# Side-chain swaps in a nanobody designed against a Thiorhodovibrio response regulator

Target sequence: MHILIVDDDPLAAELSAAILQAAGYQTLVAEQALDALEQLEANPDLDVVVSDMHMPLMNGIEFFAEVRERGYPCRFILLTGDAPEELQTQQPGLDACLLKDFSLEHSLPRLVAELTASRHEA

Starting nanobody: QVQLQESGGGLVQAGDSLRLSCAASGRIRRINAMGWFRQAPGKEREFVAASSGTAIYADSVKGRFTISRNNAKNTVYLQMNSLKPEDTAVYYCVASIQPDDDDDYINFFKAYWGQGTQVTVSS

The target was a Thiorhodovibrio response regulator with a CheY-like receiver domain and a winged-helix DNA-binding domain; the sequence shown may cover only one domain. The site comprised helical residues P10, L11, A12, E14, L15, A18 and E105, strand residue L99, and loop residues D9, H54, G81, D82, K100, D101 and F102. The nanobody faced it with all three complementarity-determining regions (CDRs) and part of its framework. Residues are numbered sequentially along each chain, without an antibody numbering scheme.

Every structure and outcome below was computed, and none was checked by experiment. Each mutant was built from, and compared with, the baseline, meaning the best design up to that point. All swaps were in the nanobody.

## A33I

In the starting design, A33 of CDR1 rested against target L11. Replacing it with isoleucine gave a mutant that ranked worse. No reliable binding arrangement emerged, so the contacts could not show whether the larger, branched side chain had crowded the interface.

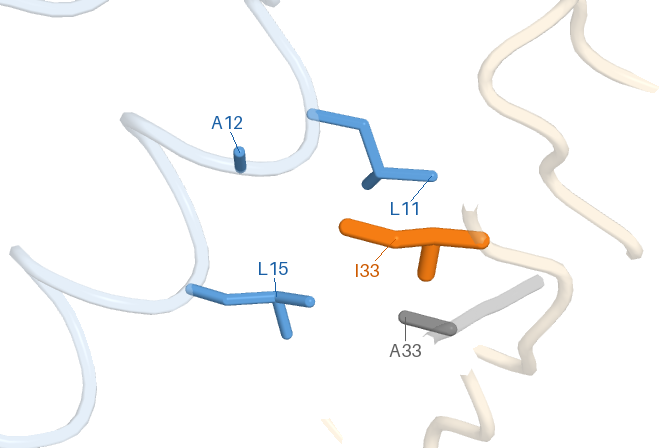
The A33I swap near target L11, A12 and L15, with the old side chain in gray, the new one in orange and target residues in blue. In every panel, a dashed line is a polar contact in that particular model; the text follows the consensus of the predictions, so the two can differ.

## S52A and F109W

S52 in CDR2 lay against target L15, and F109 in CDR3 against target G81. Changing them to alanine and tryptophan was predicted to be damaging, and the placement of the nanobody became uncertain. Either the lost hydroxyl or the bulkier ring could have been responsible.

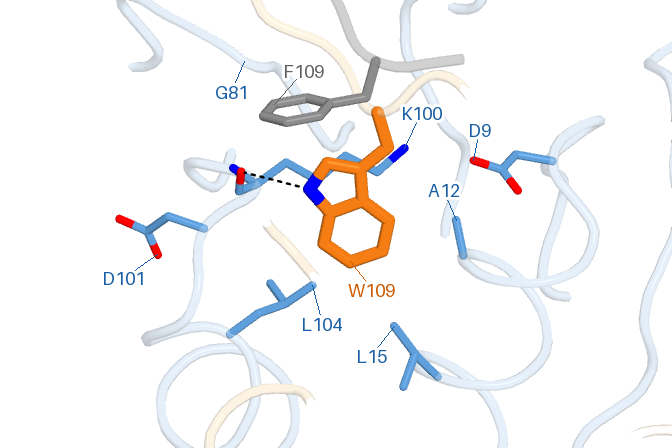
The F109W swap, with target residues including G81, K100 and D101.

## S96E and Y105F

Two CDR3 residues changed together: S96, which hydrogen-bonded to target D9, and Y105, which had no consistent target contact. The mutant ranked below the baseline and could not be placed with confidence. Glutamate would put a negative charge where a small hydroxyl had partnered an aspartate, a plausible cause, although Y105F could not be excluded.

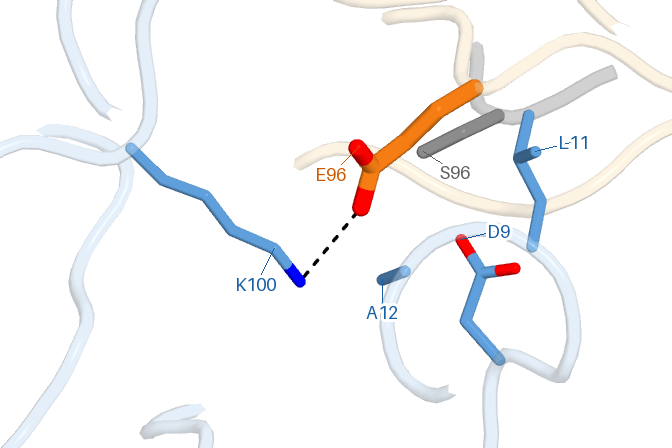
The S96E swap beside target D9, L11, A12 and K100.

## V94E

V94, at the base of CDR3, made a nonpolar contact with target L11. With glutamate here, the mutant ranked far better and became the baseline. E94 still lay against L11 and added a hydrogen bond to its backbone, while coming close to the like charge of target D9. Backbone NH groups near the start of a helix often lack partners, and a carboxylate suits them well. That interaction probably outweighed the repulsion.

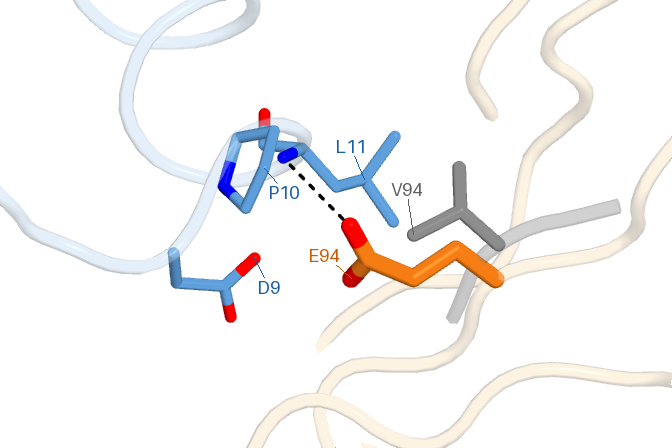
The V94E swap beside target D9, P10 and L11.

## S52V and G53M

In CDR2, S52 contacted target L15 and its neighbour G53 only grazed target F102. Swapping in valine and methionine produced a worse ranking. V52 kept the L15 contact and M53 settled against F102, but nanobody A50 lost touch with L15. Added bulk or the loss of glycine's flexibility may have shifted the loop, at a cost the new contact did not repay.

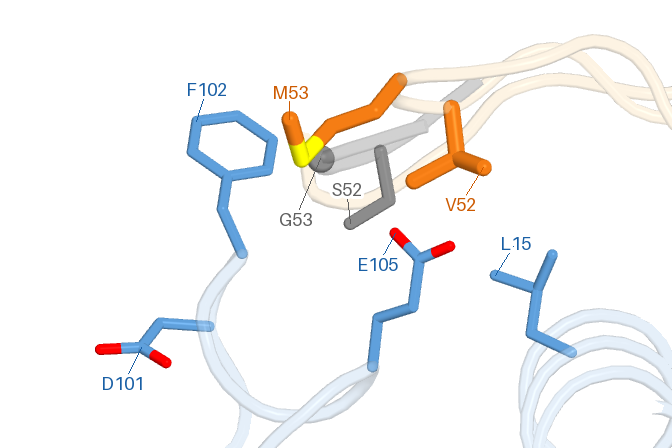
The S52V and G53M swaps near target L15, D101, F102 and E105.

## G35I and S52T

G35 in CDR1, which only brushed target L11, became isoleucine, while S52, beside target L15, became threonine. The pair was predicted to be severely damaging, and no dependable complex was obtained. Both swaps added a branched side chain near the same target helix, so crowding was plausible, though it could not be assigned to either one.

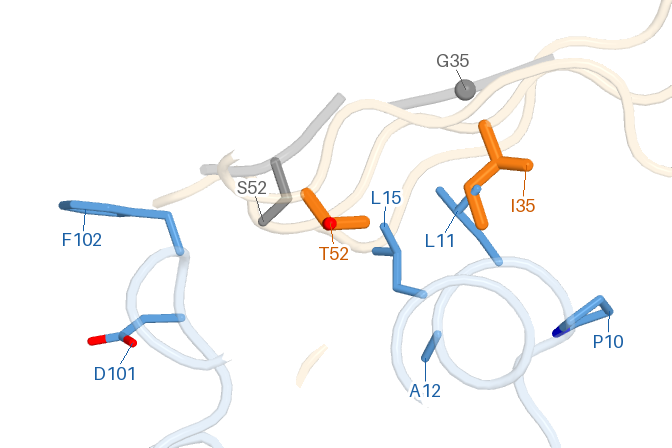
The S52T and G35I swaps, overlaid on the earlier design's pose, near target P10, L11, A12 and L15.

## N107S

N107 in CDR3 leaned on target D82. Serine was predicted to be tolerated, with essentially no change in rank, and the baseline was kept. S107 formed a backbone-to-backbone hydrogen bond with D82, while nanobody Y105 and R69 gained contacts with target D82 and F102, respectively. A main-chain bond needs no particular side chain, which may explain why asparagine was dispensable.

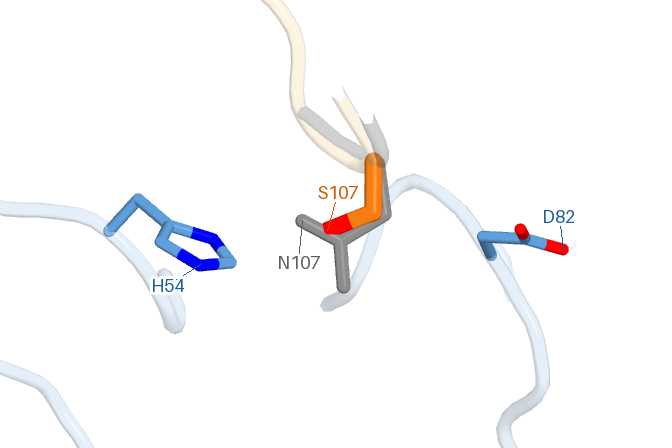
The N107S swap near target H54 and D82.

## S52D

Here S52, the neighbour of target L15, was changed alone, to aspartate. This mutant ranked far worse. D52 remained against L15, and framework residue F37 lost its contact with target E14. Holding a carboxylate against leucine would strip away water without offering a charged partner, a likely penalty on an already acidic target.

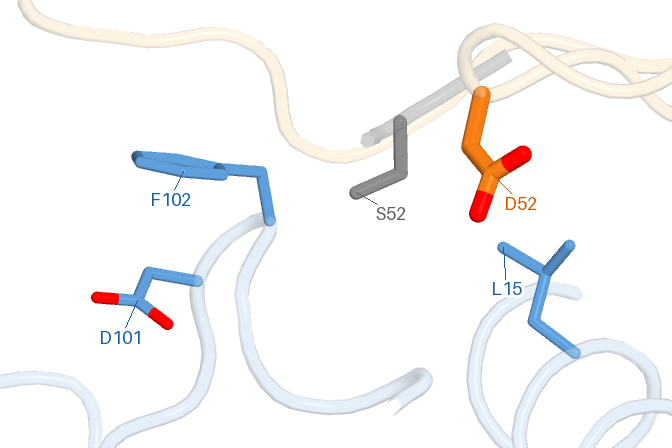
The S52D swap near target L15, D101 and F102.

## T54A

T54 in CDR2 touched target E105. Trimming it to alanine left the ranking about level, and the baseline stood. A54 had no consistent contact with the target, suggesting that the threonine side chain had contributed little.

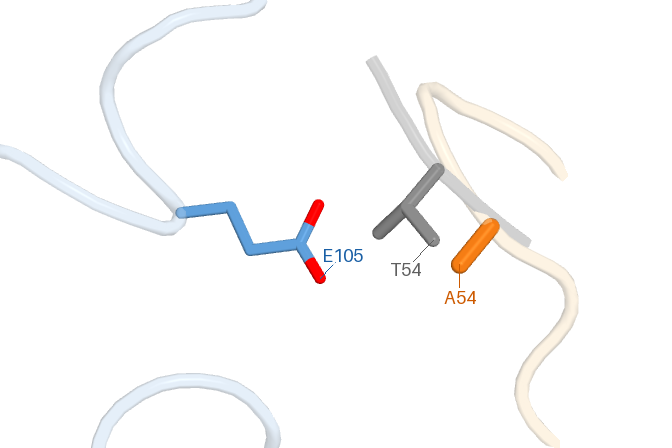
The T54A swap opposite target E105.

## A33I and F108Y

Isoleucine again replaced A33, which touched target L11, this time alongside tyrosine in place of CDR3 residue F108, which lay on target H54. The combination was predicted to be advantageous and became the baseline.

I33 reached target L11, A12 and L15, while Y108 stayed on H54. Framework F47 gained a contact with L11, whereas nanobody F37 and A50 lost theirs with target E14 and L15. Fuller coverage of the nonpolar helix face offered a reasonable explanation, but neither swap was isolated. Since A33I alone had ranked worse in the starting design, its effect apparently depended on context, perhaps on E94 holding the helix in place.

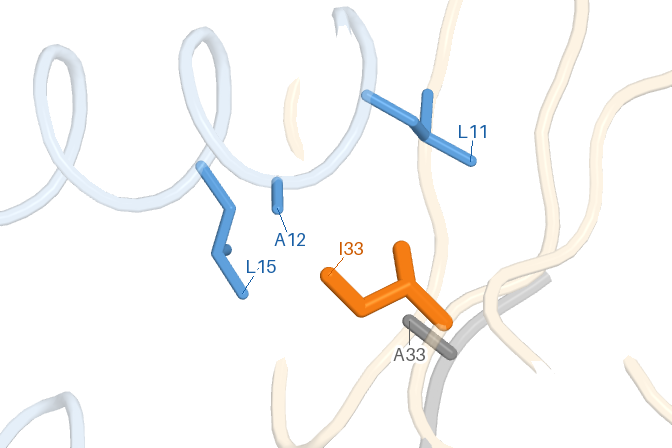
The A33I swap against target L11, A12 and L15.

## N107G and Y108F

N107 contacted target D82 and shared a backbone hydrogen bond with target G81, while Y108 lay on target H54. Changing them to glycine and phenylalanine was predicted to be tolerated, with no clear gain, so neither was carried forward. G107 made main-chain hydrogen bonds to both G81 and D82, F108 stayed on H54, and nanobody Y105 lost a hydrogen bond to D82. Unless opposing effects cancelled, neither the asparagine side chain nor the tyrosine hydroxyl mattered much, which indirectly pointed to I33 as the source of the preceding gain.

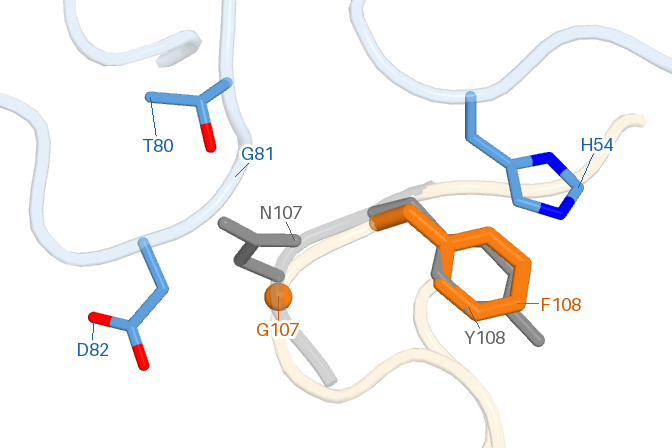
The N107G and Y108F swaps near target H54, T80, G81 and D82.

## A111V

In the baseline, A111 of CDR3 sat against target D9. Valine in its place was predicted to be strongly damaging. V111 still touched D9, but nanobody F109 lost its contact with target K100. The extra methyl groups may have found too little room beside the aspartate and displaced the neighbouring part of CDR3.

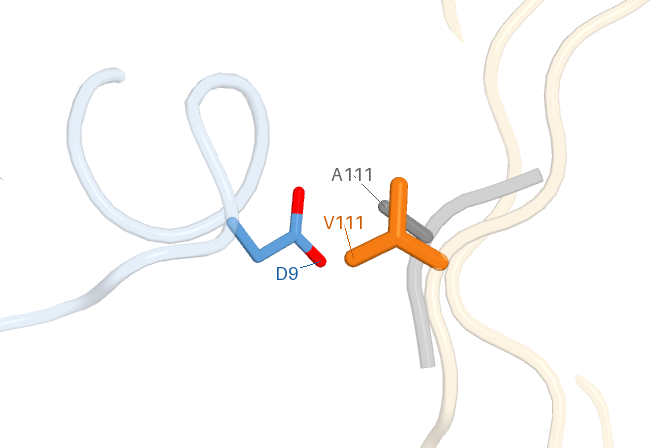
The A111V swap beside target D9.

## F109L

F109 lay against target G81 and K100. The leucine mutant ranked far better and was adopted as the baseline. L109 preserved both contacts, and CDR1 became more engaged: R30 hydrogen-bonded to the backbone of target K100, and N32 met target D101. Meanwhile, nanobody Y105 lost its hydrogen bond to target D82, and N107 no longer rested on that residue. A smaller side chain that remained nonpolar probably fitted better between the target loops and let CDR1 approach.

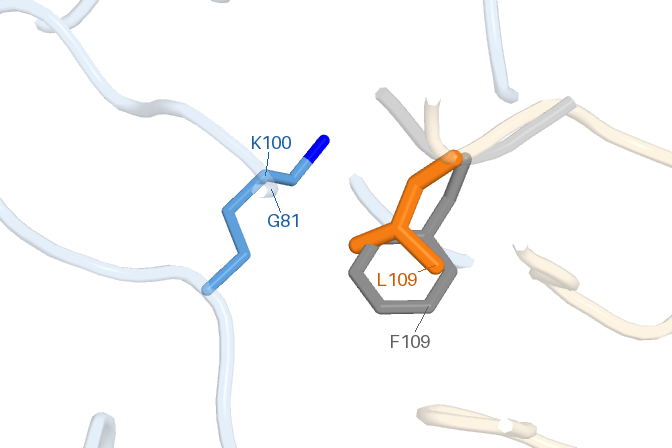
The F109L swap against target G81 and K100.

## Q98L and A111L

Leucine replaced two CDR3 residues: Q98, which skimmed target G81 and D82, and A111, which contacted target D9. The resulting ranking was far worse. L98 only grazed G81, and L111 stayed against D9. Nanobody R29 gained a salt bridge with target D82, but S96 lost its hydrogen bond to D9. As with valine, bulk at position 111 may have disturbed the fit around D9, although Q98L could also have contributed.

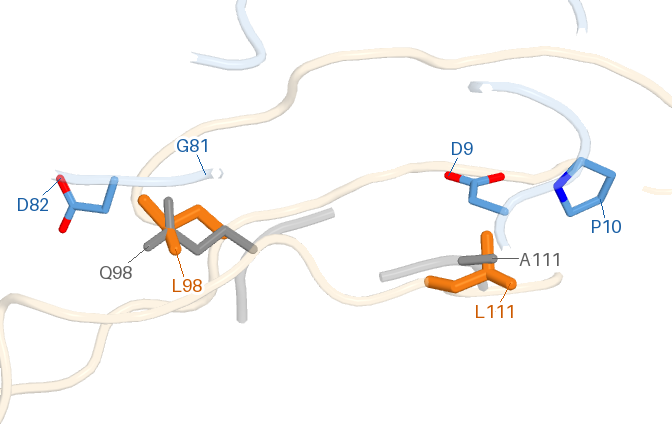
The A111L and Q98L swaps near target D9, P10, G81 and D82.

## Y108Q and L109S

Y108 rested on target H54, and L109 on target G81 and K100. Glutamine and serine at these positions were together predicted to be highly damaging. Q108 still reached H54, but S109 made no lasting contact, and the CDR1 contacts of R30 and N32 with target K100 and D101 disappeared. Serine was probably too small and polar to fill the space leucine had occupied. Any cost of removing the ring at 108 could not be separated out.

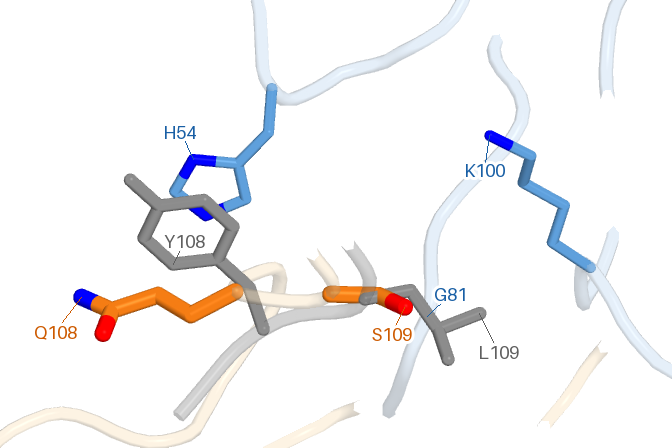
The Y108Q and L109S swaps near target H54, G81 and K100.

## G35Y and I56L

G35, at the margin of contact with target L11, became tyrosine, and CDR2 residue I56, which covered target L15 and A18, became leucine. The mutant ranked far below the baseline, with no trustworthy placement on the target. Introducing an aromatic ring where there had been no side chain seemed the likelier cause, but the more conservative I56L was not tested alone.

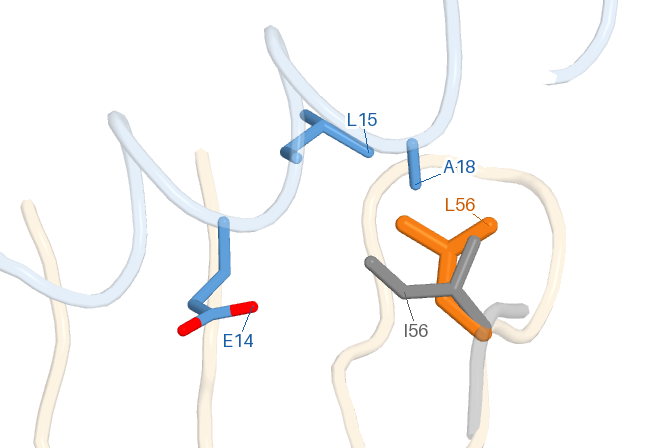
The I56L swap, overlaid on the earlier design's pose, near target E14, L15 and A18.

## G35R

G35, with its glancing contact to target L11, was swapped on its own for arginine. The change was predicted to be severely damaging, and the binding arrangement was again unresolved. Isoleucine, tyrosine and arginine differ widely in chemistry, yet every mutant carrying one of them here ranked far worse. Lack of space beside L11 was the simplest shared explanation.

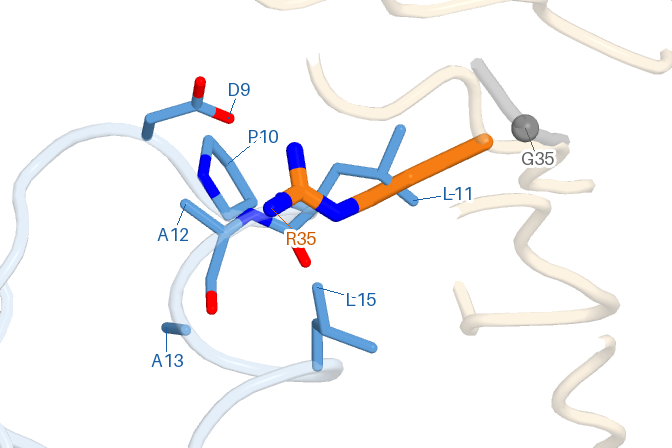
The G35R swap, overlaid on the earlier design's pose, near target D9, P10, L11, A12 and L15.

## The resulting design

The best design overall was the F109L mutant, which also carried V94E, A33I and F108Y. It ranked far better than the starting nanobody, and its interface was predicted with confidence.

Final nanobody: QVQLQESGGGLVQAGDSLRLSCAASGRIRRINIMGWFRQAPGKEREFVAASSGTAIYADSVKGRFTISRNNAKNTVYLQMNSLKPEDTAVYYCEASIQPDDDDDYINYLKAYWGQGTQVTVSS

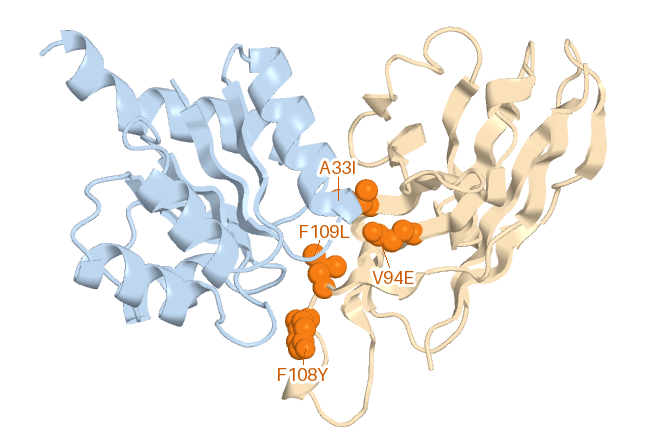
The whole final complex, with the target in pale blue, the nanobody in pale orange and side chains that differ from the start as orange spheres.

## What the target wants from a binder

The predictions favored nonpolar coverage of the target helix from P10 to A18. In the final model, nanobody I33, F37, F47 and A50 surrounded target L11, with W113 on target P10 and I56 on target L15 and A18. At the start of that helix, they favored precise polar contacts: glutamate at nanobody position 94 bonding to the target L11 backbone, and serine at 96 bonding to target D9.

Against target G81 and K100, the preferred residue at 109 was leucine, a medium-sized nonpolar side chain whose introduction brought R30 and N32 into contact with the target. Either phenylalanine or tyrosine at 108 appeared to suit target H54. Nanobody positions 54 and 107 accepted smaller residues with little predicted effect.

The predictions argued against bulky side chains at 35 and against enlarging alanine at 111. They also favored keeping serine at 52, although only the penalty for aspartate was shown in isolation. Charge had to be judged locally: an acidic residue was favored where it found a backbone partner, even near target D9, and disfavored against the nonpolar side chain of target L15.